The target was a bacterial DapH/DapD/GlmU-related protein.

Target sequence: MNHPVVLRTLRPSAEIAIGEDVGISGASICAATSITIGDGTLLGANVSIVDTDFHPIESAARRYSSMPDPSEHDKVTIGPNVFIGTNTIVLKGSSIGEGSVVGAGSVIKGKFPPRSIIAGNPARVIRQFSVGDSTAHEHRVDQVGER

Starting minibinder: MQVDFIVENPDVATFIFTFGSDDDDGDEVESVSVTPTPLDPDDDDVDITVQIVRLSPNRFRIIFTIRRRDDDDDDEPVVYNLRINYVRRRRRHQ

A model of the two together, with the target as the first chain:
């Protein structure tokens, strides 16, 4: 049974941009501002990406308050060739640089550099890959188009 | 490409997709088609209009305008499967 990929937008102005050859295994992407996923990125099962708190954090009547106003600082950007492990949550304002690997079960908040191993709750950089490492696997982008 | 799209607020949803190779070999996407199908065939309470706007040779904005038929919706989501296909055109030496 295929786990569905869920795309949601919460405002008419919100956008979800998905690059070429992105693999998604039953993830949920919910945008109030802008969520961008770069080419060749793989999202593990049950990954959740959101760019909003949905309600103001400091509201005394949170149930009846409107969703916070969008901000350019709320945008979420996932670079190309990123791997995000199963059950990871990516929160508003986060960015993950190209070629990074996020460990399963992480909570991502903040800006993370490219080519890094990132993990934890709250997530942090565990180590960075060496420059010059080649991961030039043969990608059959034209042949596999549905992955 | 297939994804589930949850129909909630708002009445407009915008997605941007990049299809095929993005190299400079001159290949470009000739056309994109989007076929929304309710996940549950009995959930046909909404009208979905699809507008497809080319942004670049391989990148498209897909805009869904959603109309609920009977206005008694209390924010209950309706789920659609979106089949998104593209046709690639070879420009040089093909």

Nothing was measured in the lab: all structures and all effects on binding were predicted by a model.

## Variant 1

Due to S21N+I66L, the predicted interaction was reinforced. In a binder loop, S21 had only grazed target E20, whereas the longer N21 packed against target D21. Binder N58 also gained a hydrogen bond to target E20. Position 66, in strand 5, had no steady target contact before or after. Better polar contact with this acidic loop was a plausible cause, though the edits were not tried separately. Both entered the baseline.

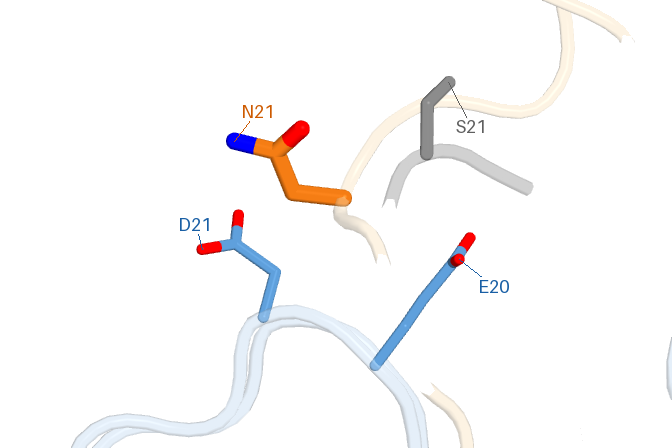
S21N beside target E20 and D21, with the earlier binder overlaid on the new pose (old side chain gray, new one orange, target residues blue). Dashes in these pictures mark polar contacts in a single prediction; the text counts only contacts that most of the models share.

## Variant 2

Basically, V3R+F5Y+P10H pushed predicted binding upward. In binder strand 1, F5 had packed on target L7 alone, while Y5 covered the hydrophobic V5, L7 and I18. Binder R3 gave up the valine's packing on target V5 and L7 and lay loosely near I18 through D21, where its charge may have suited the acidic residues. In the following loop, H10 brushed target T9 and L10, replacing the proline's contact with R11.

Strand pairing also grew, with new backbone hydrogen bonds from binder I6 to target V5 and from binder E8 to target L7. Binder E8 took over from I6 in packing on target R8, and the N58 hydrogen bond disappeared. No edit could be credited alone, and all three were carried forward.

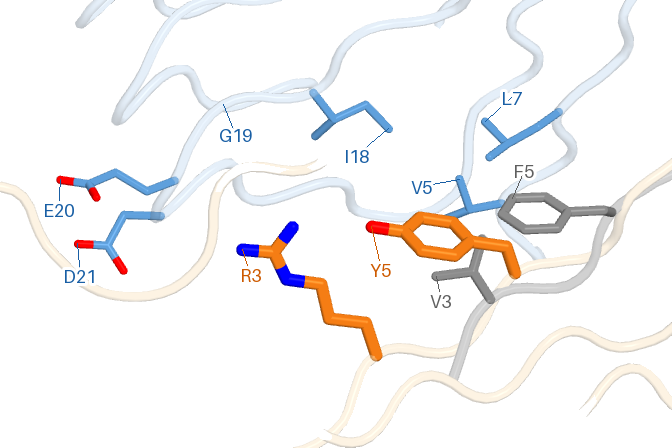
F5Y and V3R with target V5, L7 and I18 through D21, the earlier binder overlaid on the new pose.

## Variant 3

Under I6V+I16V, the modelled interface became neither stronger nor weaker. Both binder valines kept their backbone hydrogen bonds, position 6 to target V5 and L7, and position 16, in strand 2, to target I16 and I18. Their packing extended to target P4 and E15, respectively. Valine and isoleucine are both beta-branched and favor strands, which probably made the exchange easy. The baseline stayed as it was.

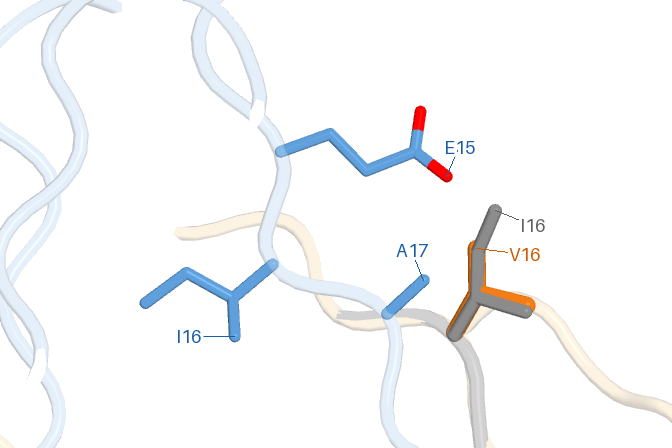
Binder I16V next to target E15, I16 and A17.

## Variant 4

I6M+F17D on the binder sent predicted binding far below the baseline. Binder I6 had paired with the target's V5–L7 stretch, and F17 had packed on target I18. The variant had no reliable pose, so its contacts could not be read. Aspartate is a poor strand former and would put a charge against a hydrophobic residue, making it a reasonable suspect, although methionine also removed the branching at position 6. Neither edit was kept.

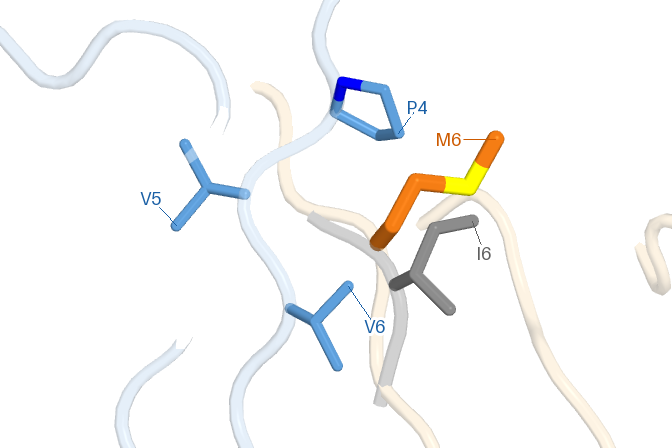
I6M alongside target P4, V5 and V6.

## Variant 5

Once A13P+F17Y was introduced, the design was predicted to be a much weaker binder. In binder strand 2, A13 had lightly touched target T9 and F17 had rested on target I18; afterward, the binder could not be placed with confidence. Proline lacks a backbone NH and may have disrupted the strand, while the tyrosine hydroxyl may have been unwelcome in hydrophobic surroundings. The pair was dropped.

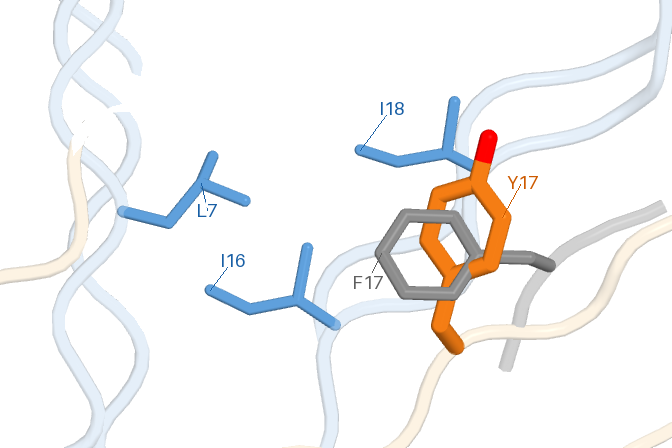
F17Y with target L7, I16 and I18.

## Variant 6

Due to T14R+T18Y+F19R, the predicted interaction was severely undermined. Binder T14 had packed on target E15 and made a backbone hydrogen bond to target I16. R14 instead formed a salt bridge with E15, while binder R61 lost its own, so the charge pair merely changed hands. Binder Y18 held on to target I18 and G19 but lost the threonine's packing and backbone bond with E20. Position 19 only skimmed E20 either way. Reduced pairing along strand 2 may have explained the decline, and the baseline was retained.

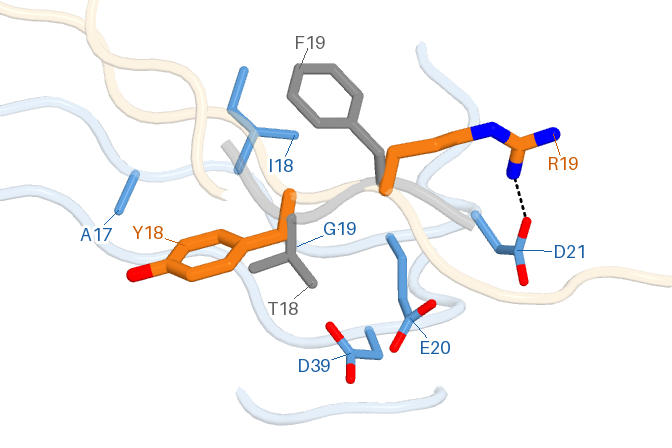
T18Y and F19R facing target A17 through D21 and D39.

## Variant 7

Basically, I6F+T18M pushed predicted binding sharply downward. Binder F6 preserved the backbone bonds to target V5 and L7 and added packing on P4. Binder M18 still lay on target G19 and E20, but without the backbone bond to E20, and binder A13 gained packing on target T9. These modest changes did not account well for so large a drop. Both edits were discarded.

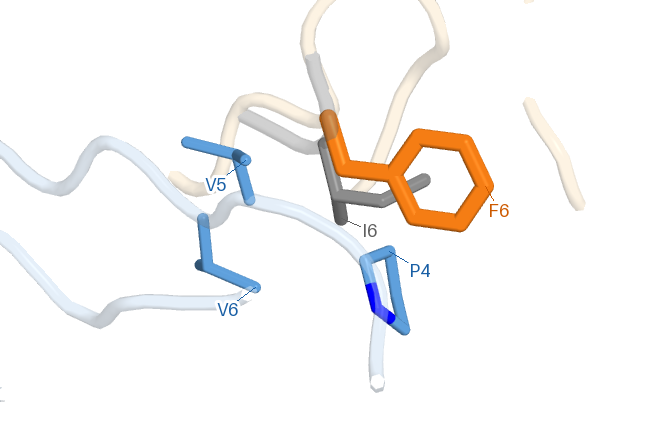
I6F against target P4, V5 and V6.

## Variant 8

Under I6W+A13L, the modelled interface became much weaker. Binder I6 had sat against target V6 and A13 near target T9, but with larger side chains at both sites no dependable pose emerged. Methionine, phenylalanine and tryptophan at position 6 had now all appeared in large losses, while valine had been tolerated. That suggested a preference for compact, beta-branched residues, though each had come with another edit. The baseline did not change.

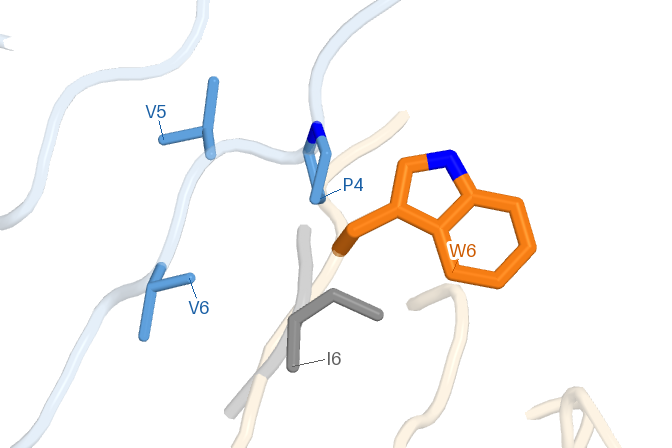
I6W near target P4, V5 and V6.

## Variant 9

E8M+N21A+R61L on the binder left predicted binding well down against the baseline. Binder M8 still packed on target R8 and added a backbone bond to T9, but could not keep the glutamate's salt bridge with R8. In binder strand 5, L61 lost the arginine's salt bridge with target E15 and found no steady replacement. Binder A21 gave up a faint contact with target D21. Removing the charge pairs was the likeliest cause, and none of the edits was adopted.

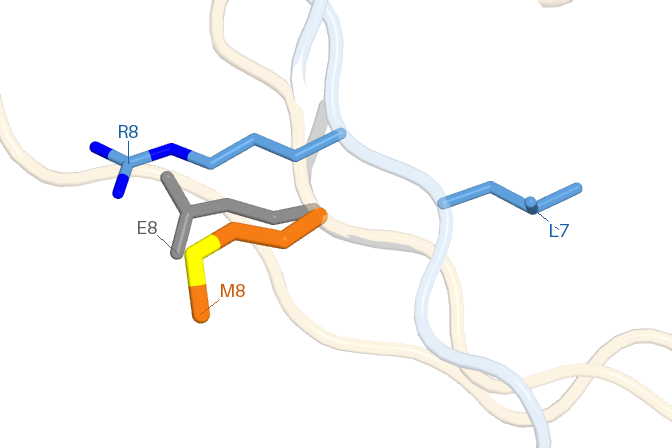
E8M beside target L7 and R8.

## Variant 10

Once A13Y+N58L was introduced, the binder was expected to bind far more weakly. Binder Y13 grazed target P12 rather than T9, and loop position 58 had no steady contact before or after. The pose shifted: binder T14 lost its hold on target E15 and I16, binder I16 left target A17, and binder T18 gained a backbone bond to target I16. This looked like strand 2 slipping out of register, perhaps because position 13 had little room for a ring. The variant was set aside.

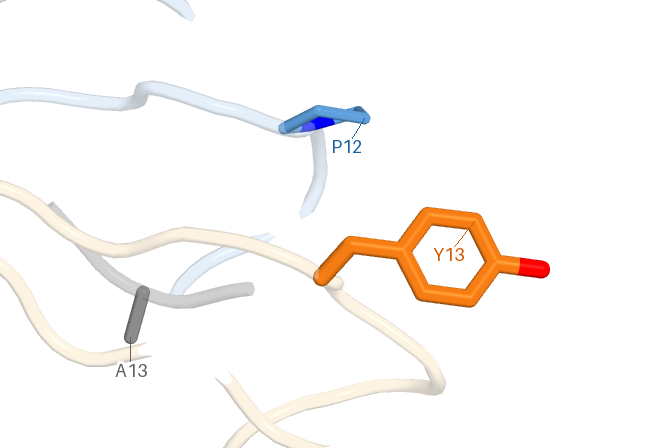
A13Y and target P12, with the earlier binder overlaid on the new pose.

## Variant 11

Due to E8Q+I16K, the computed interaction was heavily undermined. Binder Q8 kept the glutamate's shape and its packing on target R8, and added a backbone bond to T9, but the salt bridge was gone. Binder K16 kept its strand pairing and packed on target E15 and A17 without forming a salt bridge. As in variant 9, a neutral position 8 accompanied a large loss, pointing to a role for its charge, though losing the branched isoleucine may also have hurt. Neither edit was carried forward.

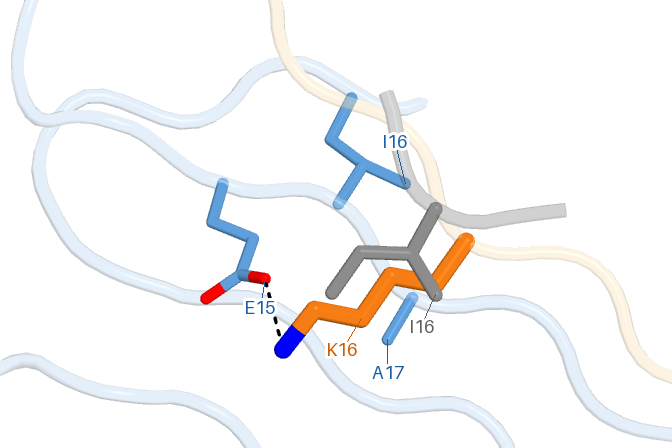
Binder I16K with target E15, I16 and A17.

## Variant 12

Basically, I6V+T18K pushed predicted binding upward. Binder V6 kept its strand pairing and packed on target P4 and V6. Binder K18 lost the threonine's backbone bond to target E20, but still packed on G19 and E20 and reached D39 to form a salt bridge. A long, positive side chain suited this acidic patch, supplying a charge pair that tyrosine and methionine could not. Since I6V had been part of a neutral variant, the lysine was the likelier source of the gain. Both edits joined the baseline.

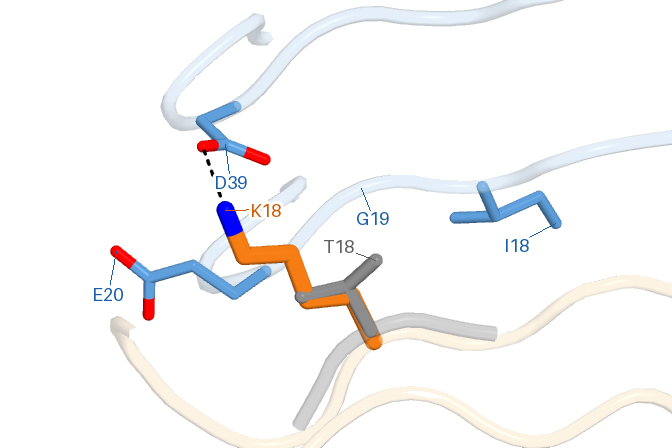
T18K among target I18, G19, E20 and D39.

## Variant 13

Under N9S+D23A, the predicted interface became weaker. At the end of binder strand 1, S9 brushed target T9, where the asparagine had made no steady contact. Loop position 23 had no steady contact in either form. Elsewhere, binder H10 stopped packing on target L10, and binder I16 on target E15. Any effect therefore seemed indirect, and the baseline stood.

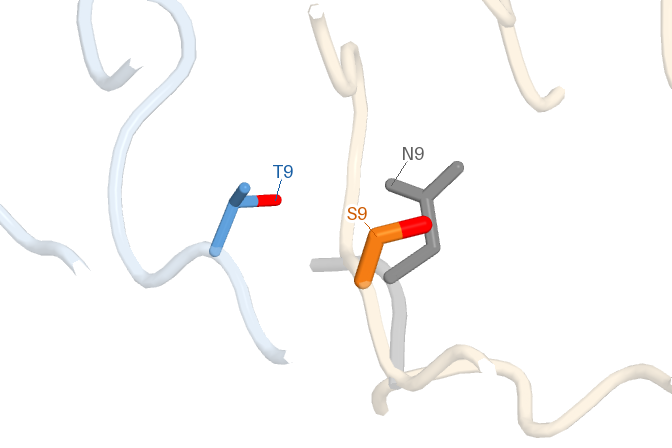
N9S next to target T9.

## Variant 14

R3G+Y5D+E8D on the binder took predicted binding far below the baseline. In strand 1, R3 had lightly touched target D21, Y5 had packed on target V5 and L7, and E8 had formed the salt bridge with target R8. No trustworthy pose remained. Glycine and aspartate both favor strands poorly, D5 put a charge at a hydrophobic patch, and D8 had less reach than glutamate. Any of these could have contributed, and all three edits were left behind.

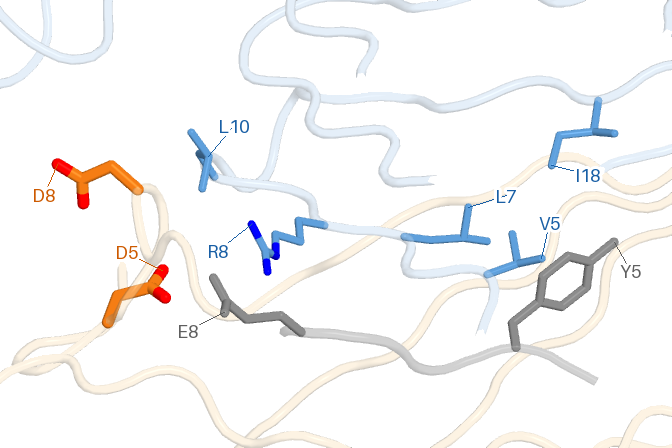
E8D and Y5D with target V5, L7, R8, L10 and I18, the variant overlaid on the earlier design's pose.

## Variant 15

Once N9S+I16V+N58H was introduced, the design was predicted to bind about as well as the baseline. Binder V16 reproduced the isoleucine's packing on target E15 and A17 and its backbone bonds, while H58, like N58, had no steady contact. Binder S9 again brushed target T9, and H10 again lost its packing on target L10. N9S and that lost contact thus seemed insufficient to explain variant 13, shifting suspicion toward D23A without proving it. The baseline was kept.

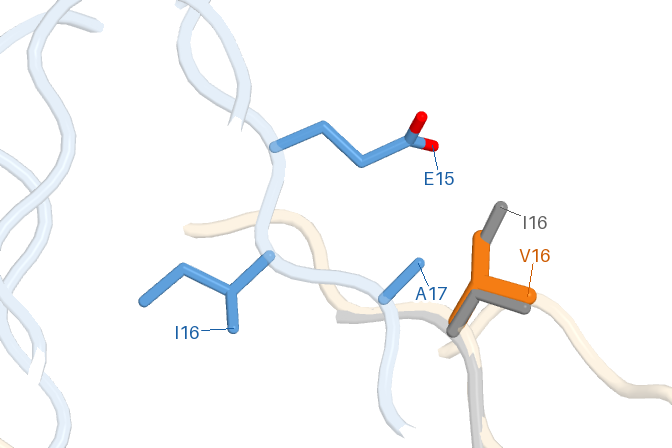
Binder I16V shown with target E15, I16 and A17.

## Variant 16

Due to F15M+N21H, the predicted interaction was undermined. In binder strand 2, F15 had spanned target L7 and I16, whereas M15 reached only L7. Position 21 barely met target E20 with either side chain. A flexible methionine probably filled the hydrophobic space less well than a ring. The edits were not retained.

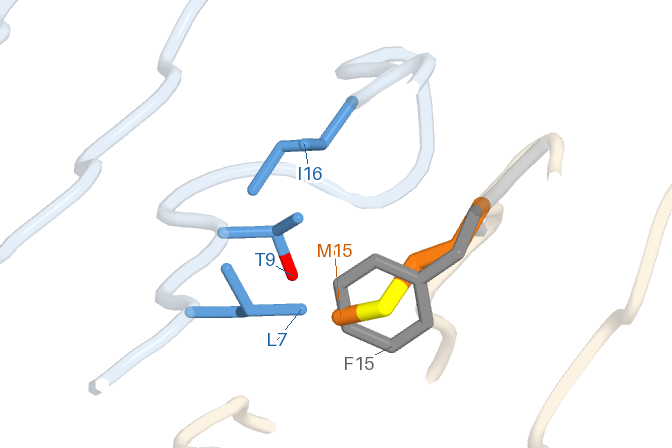
F15M against target L7, T9 and I16.

## Variant 17

Basically, V12I+F15V pushed predicted binding steeply downward. Binder I12 stayed on target P12 and added a hydrogen bond involving the backbone to target T9. Binder V15 still touched target L7 and I16, but with a much smaller side chain. Packing was also lost between binder V6 and target V6, binder H10 and target L10, and binder I16 and target E15. Together with variant 16, this suggested that position 15 needed aromatic bulk, although neither variant isolated it. The baseline was unchanged.

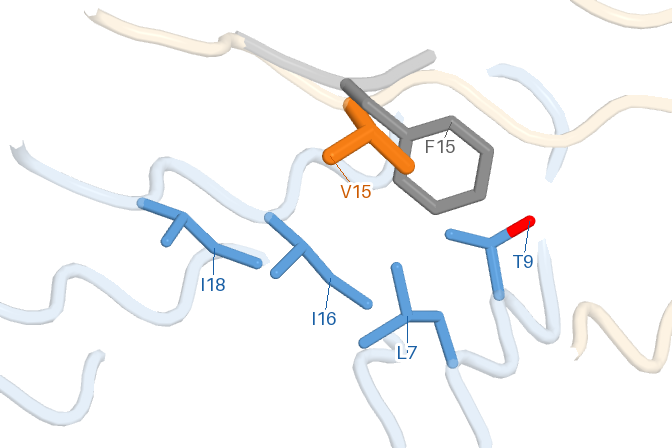
F15V with target L7, T9, I16 and I18.

## Final design and what the target favored

The best design was variant 12, which carried V3R+F5Y+I6V+P10H+T18K+S21N+I66L. It was predicted to bind far better than the starting design, with a confidently modelled interface.

Final sequence: MQRDYVVENHDVATFIFKFGNDDDDGDEVESVSVTPTPLDPDDDDVDITVQIVRLSPNRFRIIFTLRRRDDDDDDEPVVYNLRINYVRRRRRHQ

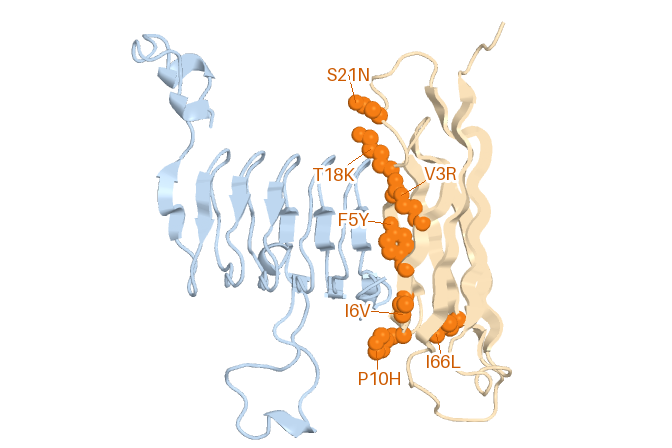
The whole final complex, with the target pale blue, the binder pale orange and side chains that differ from the start as orange spheres.

The predictions favored a binder that paired a strand with each of two target strands: binder positions 6 and 8 with target V5 and L7, and binder positions 14, 16 and 18 with target I16 and I18. Aromatic residues at binder positions 5, 15 and 17 covered the hydrophobic V5, L7, I16 and I18 of the target. Valine or isoleucine suited binder positions 6 and 16, as did threonine at 14 and a small alanine at 13, while H10 and V12 rested on the target's L10–P12 loop. Complementary charges completed the interface, with binder E8 meeting target R8, binder R61 meeting target E15, and binder K18 meeting target D39.

Because edits came in groups, the warnings for single positions were inferences. The predictions argued against proline, glycine or aspartate in the pairing strands, bulky side chains at binder positions 6 and 13, replacing the phenylalanines at 15 and 17, large neutral residues at 18, and removing the charges at 8 and 61.